Engineer: The target is a DUF2809 domain-containing protein, or possibly one domain of it: MNRDPFLHLLLSRRWWTYSPRTATWIEHATHGFNLFEGAAWTVFAGLVLARFIRHRRSWIEVPYALAFFTFGLTDFREAYALDSWLIVLKAINLVALFGLRGYVIRRCYPESRLF

The starting binder is an antibody Fv: VH: QVQLQESGAGLVKPSETLSLTCGVAGGSISGYLLSWIRQPPGKGLEWIGEINPRGTTYYNPSLKSRVTISVDTSKSQFSLKLSSVTAADTAVYYCARGDGYRPYEDYELYWGQGTLVTVSS VL: DIQMTQSPSILSASVGDRVTITCRASQSVYFNFAWYQQKPGKAPTLVIYDASQLASGVPSRFSGTESGTEFTLTISSLQPDDFATYYCQQGRGDPVTFGQGTKLEIK

Co-folded model of the target and the binder:
Amino acid sequence: MNRDPFLHLLLSRRWWTYSPRTATWIEHATHGFNLFEGAAWTVFAGLVLARFIRHRRSWIEVPYALAFFTFGLTDFREAYALDSWLIVLKAINLVALFGLRGYVIRRCYPESRLF
Amino acid sequence: QVQLQESGAGLVKPSETLSLTCGVAGGSISGYLLSWIRQPPGKGLEWIGEINPRGTTYYNPSLKSRVTISVDTSKSQFSLKLSSVTAADTAVYYCARGDGYRPYEDYELYWGQGTLVTVSS
Amino acid sequence: DIQMTQSPSILSASVGDRVTITCRASQSVYFNFAWYQQKPGKAPTLVIYDASQLASGVPSRFSGTESGTEFTLTISSLQPDDFATYYCQQGRGDPVTFGQGTKLEIK
């Protein structure tokens, strides 16, 4: 089934692909930075989950940890290729993180500054 | 608008060096992937080698001892030398220029029209 | 070397047919994969790059898909201009390698 060219641009367009053999130095740096970011988000997911296990303030802390983890996964994927659908997923994930952070800090850990 | 044209001798004697030059009109070569590909008559494509956007050269291991690819950015040209040729090196030789990193633009790849090089005594 | 195996070697089809050409890589090439079309006496032209992205100026009846190490070129409704030889190519490993080609002929 053919898709509207505009819909292709919005959903399945691949903006960038990492090729180690032919990559420019900027592309190598982009690859490495996304791997670092993915790892960092995963660490934060672990920290949030550990805090939940220790204090048990709200079940909502589990989706919050999961949102960190899934955002890390999107960074690991982005290290190899960036697609329009991935950009959409990252945006949705970020909005969820922002909303969950506000809830968790206000209702569970009002003294927290970072996460 | 970007056009590539191979040039060089079409007949080369065995044991001599095949030498081709690719001229790039309507564009530059700096920061691009510059490749040589050959196709023996009636057969498939064989990658010879390339200079990547970082300036690193890669050669097909089967040809590596005999091949040199070089670039002259001032003339917008890149070249292929293949030493110690035999009849097995008879092929149509193509040059190609592929894009480097180009966010927000479609990928562009340009091939030359190809030039037949025959190795014969 | 990463081996690229195309099937079929020769494909006979009629105008209007939906045709599919398959290429299997001997190991993962991620998205560093392309399809080329070559007509007799002419240089190859790019059809698909990055495994699934349609090259500029190529009709929308062409599409590329991938599943693991298997890559597929599909022409949804074959046109007279589409009879040619098609090559797959990986750019992940060193050396760059091509498939042996698929000749698409008129039935």

Where does it sit?

Analyst: Mainly along target residues 12 to 28, and against target Arg77 and Ala81. Numbering runs sequentially along each chain, not by an antibody scheme, and binder residues are marked heavy or light. All structures and binding effects here are predictions, not measurements.

Engineer: Would the light Phe31 to Val mutant bind less well than the start?

Analyst: Yes, it is predicted to bind less well. In CDR-L1, the phenylalanine rests against target Arg14, Thr17, Arg77 and Ala81. Valine gives no reliable pose and is probably too small to span that patch. The start remains the baseline, which only a better mutant replaces.

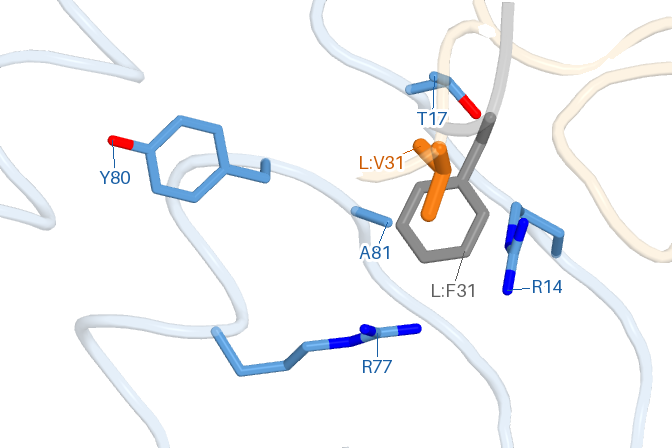
Light Phe31 to Val, with the old side chain gray, the new one orange, and target Arg14, Thr17, Arg77, Tyr80 and Ala81 blue. Here and below, any dashes link polar atoms that lie close in one sampled model; a bond that most other predictions lack is treated as absent in the text.

Engineer: How does heavy Gly100 to Val alter recognition?

Analyst: Predicted recognition improves, and this becomes the baseline. The CDR-H3 glycine has no steady contact, and valine only grazes target Thr22. Elsewhere, heavy Pro103 gains a backbone hydrogen bond to target Arg13 and light Tyr30 meets target Tyr80, while heavy Pro53 loses its packing. Valine may help by restricting the loop's shape.

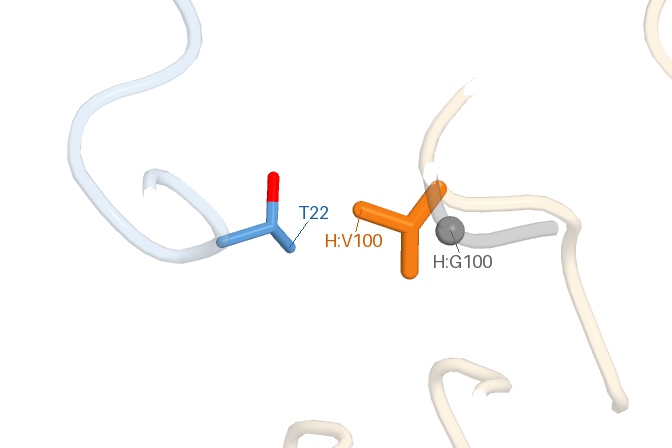
Heavy Gly100 to Val beside target Thr22, with the old binder laid onto the new pose.

Engineer: Does the antibody bind better with light Val96 to Tyr?

Analyst: No, predicted binding is worse. This CDR-L3 position goes from brushing target Arg21 to lying against it, and light Gly93 and Asp94 also engage that arginine. Heavy Arg54 loses a hydrogen bond to target Thr22, but the contacts don't clearly explain the decline.

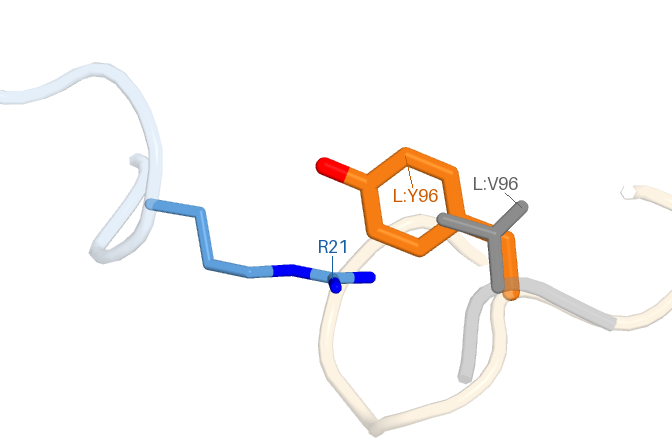
Light Val96 to Tyr beside target Arg21.

Engineer: How does light Gly93 to Leu alter the interaction?

Analyst: It leaves the computed strength about the same, so the baseline stays. Either CDR-L3 residue only skims target Arg21. Gains elsewhere, including light Asn32 against target Ser19, may offset hydrogen bonds lost by heavy Asn52 and Arg54.

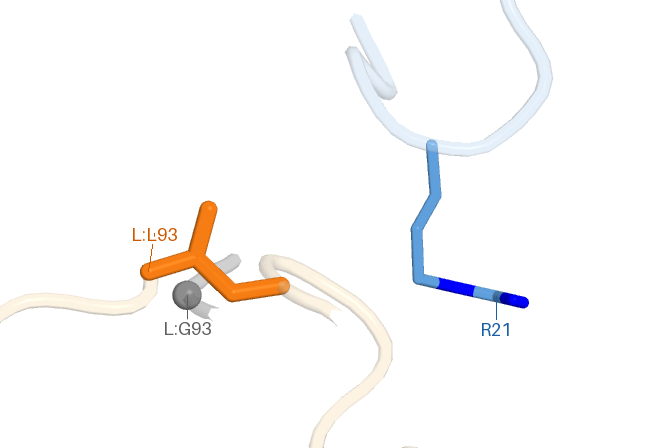
Light Gly93 to Leu beside target Arg21.

Engineer: Is binding better after light Tyr30 to Arg, or not?

Analyst: It's predicted to be far worse. The CDR-L1 tyrosine lies against target Tyr80, whereas the mutant cannot be placed confidently. Arginine probably replaces that aromatic contact poorly.

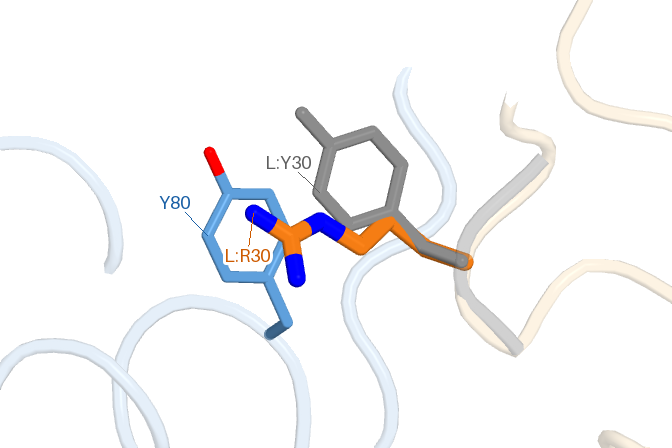
Light Tyr30 to Arg beside target Tyr80.

Engineer: Would heavy Arg54 to Ile bind less well than the baseline?

Analyst: Yes, far less well in the prediction. This CDR-H2 arginine hydrogen-bonds to the backbone of target Thr22 and Ala23. Isoleucine's side chain cannot donate such bonds, which may explain why no dependable pose emerges.

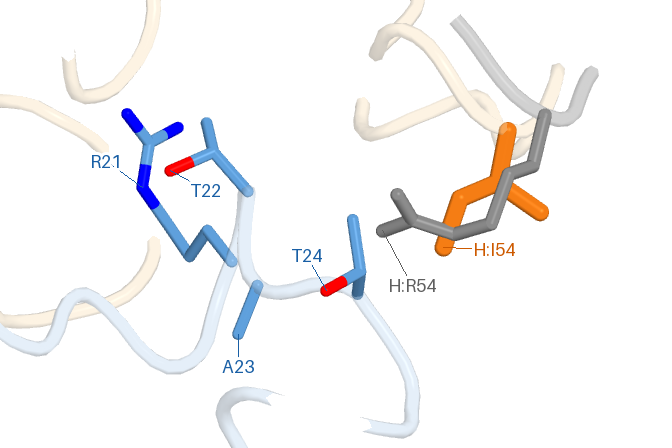
Heavy Arg54 to Ile with target Arg21, Thr22, Ala23 and Thr24.

Engineer: How does light Asp50 to Gln alter recognition?

Analyst: Modelled recognition worsens sharply, and the pose is uncertain. The CDR-L2 aspartate makes a backbone hydrogen bond to target Arg14, and both touches and hydrogen-bonds to target Thr17. Glutamine is longer and neutral, perhaps a poor match for this arginine-rich stretch.

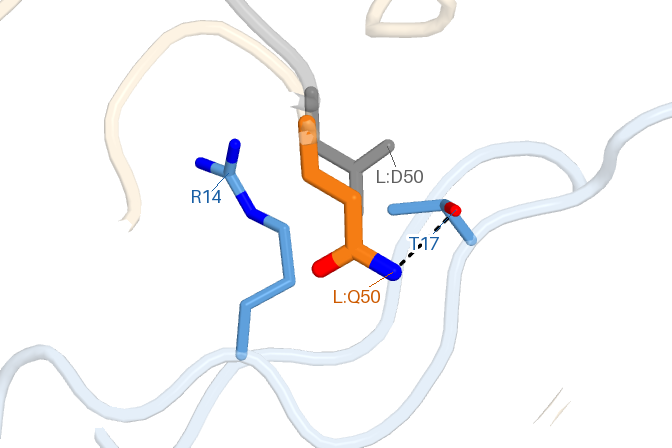
Light Asp50 to Gln with target Arg14 and Thr17.

Engineer: Does the antibody bind better with heavy Tyr58 to Arg?

Analyst: No, predicted binding is about the same, and the edit is not kept. The CDR-H2 tyrosine leans on target Arg21, which the new side chain hardly reaches. Heavy Asn52 and Arg54 lose hydrogen bonds, but light Asp94 gains a salt bridge to target Arg21, possibly compensating.

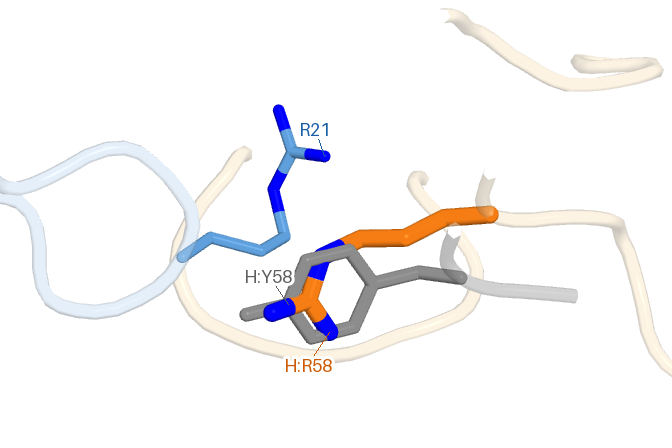
Heavy Tyr58 to Arg beside target Arg21.

Engineer: Tell me how light Gln53 to Asn alters the interaction.

Analyst: The predicted interaction is diminished. This CDR-L2 position keeps its packing against target Arg14 and adds a hydrogen bond to that residue's backbone. However, heavy Asn52, Arg54 and Pro103 each lose hydrogen bonding, so the shorter side chain may shift how the antibody sits.

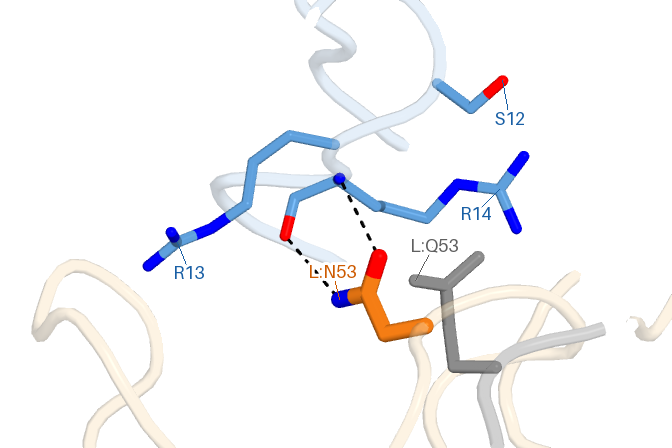
Light Gln53 to Asn with target Ser12, Arg13 and Arg14.

Engineer: Is binding better after light Pro95 to Asp, or not?

Analyst: Better, yes, by prediction, and the edit joins the baseline. The CDR-L3 proline has no lasting contact, and aspartate just brushes target Arg21, but light Gly93 gains a backbone hydrogen bond to that arginine. A freer backbone or the negative charge could be responsible.

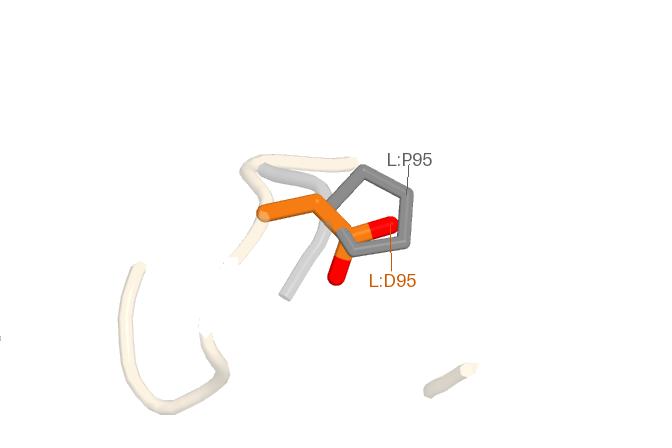
Close-up of light Pro95 to Asp.

Engineer: Would light Tyr30 to Ile bind less well?

Analyst: Yes, it is expected to bind far less well. The contact with target Tyr80 disappears, isoleucine finds no steady partner, and heavy Arg54 loses its bond to target Thr22. Together with the arginine mutant here, this suggests that the ring matters and hydrophobicity alone is insufficient.

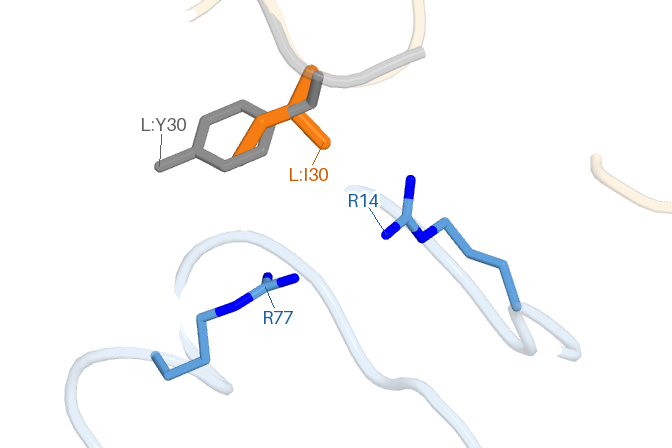
Light Tyr30 to Ile with target Arg14 and Arg77, the old binder laid onto the new pose.

Engineer: How does light Asp50 to Tyr alter recognition?

Analyst: Predicted recognition worsens greatly. Where aspartate holds target Arg14 and Thr17, tyrosine yields no trustworthy pose. Like glutamine, it adds bulk and removes charge, and either might hurt.

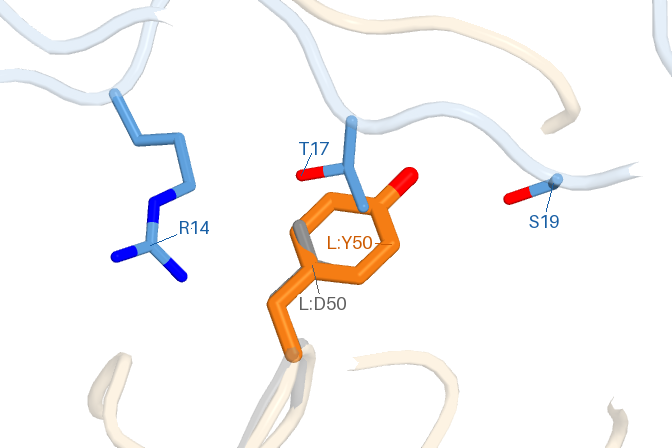
Light Asp50 to Tyr, laid onto the earlier pose, with target Arg14, Thr17 and Ser19.

Engineer: Does the antibody bind better with heavy Arg102 to Tyr?

Analyst: Yes, predicted binding is better, making this the baseline. The CDR-H3 arginine scarcely reaches target Arg13, while tyrosine settles against target Trp15, Trp16 and Thr17. A ring plausibly suits that aromatic strand, and removing a positive charge may also ease repulsion.

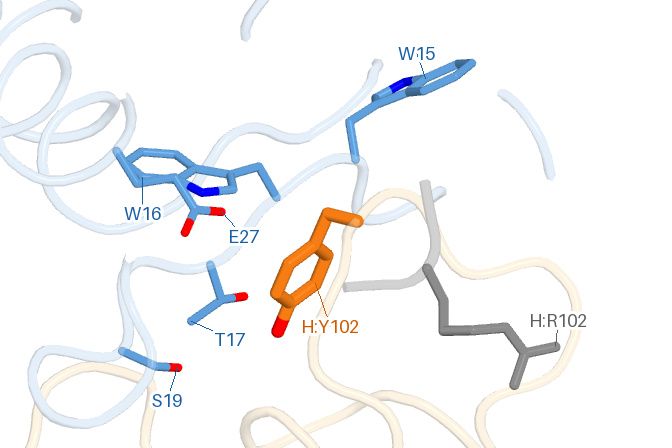
Heavy Arg102 to Tyr with target Trp15, Trp16, Thr17, Ser19 and Glu27.

Engineer: On this baseline, how does light Asp50 to Gln alter the interaction?

Analyst: The computed interaction is again greatly diminished. Glutamine keeps the hydrogen bonds to target Arg14 and Thr17, and packing on that arginine grows, though light Arg92 leaves target Pro20. These contacts hardly explain so large a drop, but the missing charge might.

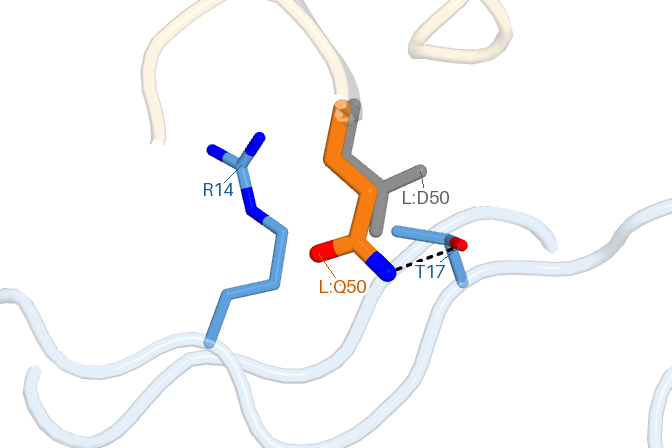
Light Asp50 to Gln with target Arg14 and Thr17.

Engineer: Is binding better after heavy Glu50 to Arg, or not?

Analyst: No, it's predicted to be far worse, with no convincing pose. The CDR-H2 glutamate lies against target Arg21 and forms a salt bridge with it. Reversing the charge probably turns attraction into repulsion.

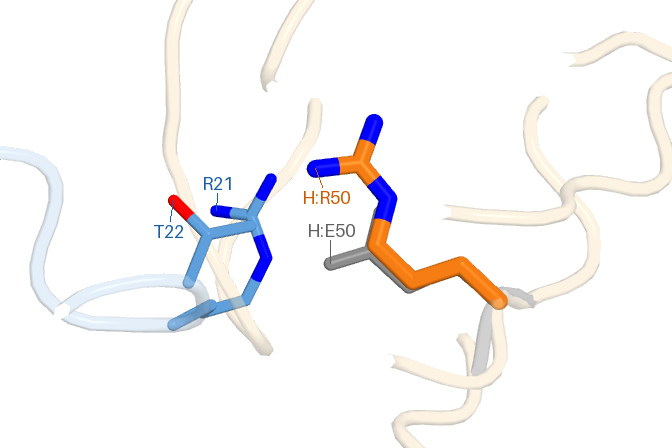
Heavy Glu50 to Arg, laid onto the earlier pose, with target Arg21 and Thr22.

Engineer: Would heavy Arg54 to Ser bind less well?

Analyst: Yes, predicted binding is far weaker. Arginine bonds to the backbone of target Thr22 and Ala23 and rests on target Thr24. Serine keeps no steady contact, although heavy Tyr104 newly meets target Trp15. As with isoleucine, the loss suggests a need for a long hydrogen-bond donor.

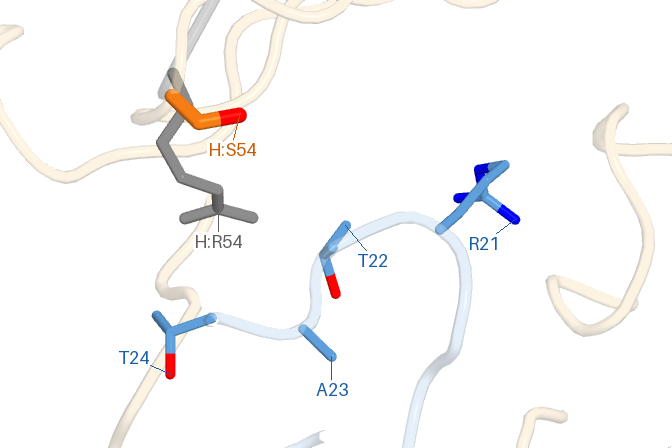
Heavy Arg54 to Ser with target Arg21, Thr22, Ala23 and Thr24.

Engineer: Which design ranks best overall?

Analyst: The one carrying heavy Gly100 to Val, light Pro95 to Asp and heavy Arg102 to Tyr. It is predicted to bind far better than the start, with moderate confidence in its interface.

Its sequence is: VH: QVQLQESGAGLVKPSETLSLTCGVAGGSISGYLLSWIRQPPGKGLEWIGEINPRGTTYYNPSLKSRVTISVDTSKSQFSLKLSSVTAADTAVYYCARGDVYYPYEDYELYWGQGTLVTVSS VL: DIQMTQSPSILSASVGDRVTITCRASQSVYFNFAWYQQKPGKAPTLVIYDASQLASGVPSRFSGTESGTEFTLTISSLQPDDFATYYCQQGRGDDVTFGQGTKLEIK

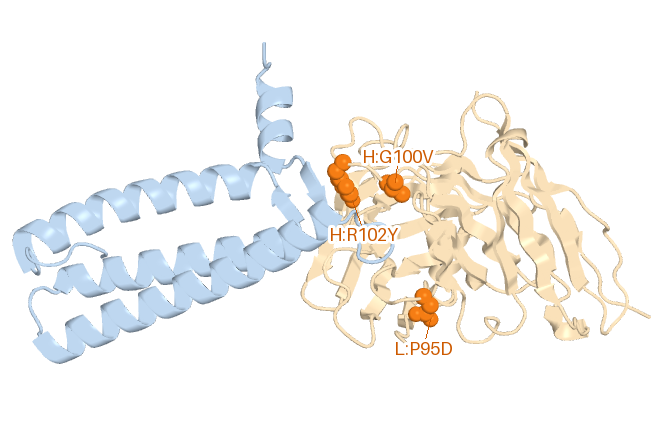
The final complex, with the target pale blue, the binder pale orange and the side chains that differ from the start as orange spheres.

Engineer: What does this target want from a binder?

Analyst: The predictions favor acidic residues near its arginines: heavy Glu50 and, more loosely, light Asp95 at target Arg21, and light Asp50 by target Arg14 and Thr17. They favor aromatic rings at light 30 and 31, for the patch around target Tyr80, and at heavy 102, for the target's tryptophan strand. They also favor heavy Arg54 reaching the target's loop backbone, and valine over glycine at heavy 100.

Light 93 and heavy 58 tolerate the edits tried. The predictions argue against removing the acid at either position 50, replacing the CDR-L1 rings with nonaromatic side chains, or shortening heavy Arg54. They also disfavor asparagine at light 53 and tyrosine at light 96, where extra local contact comes with weaker predicted binding overall.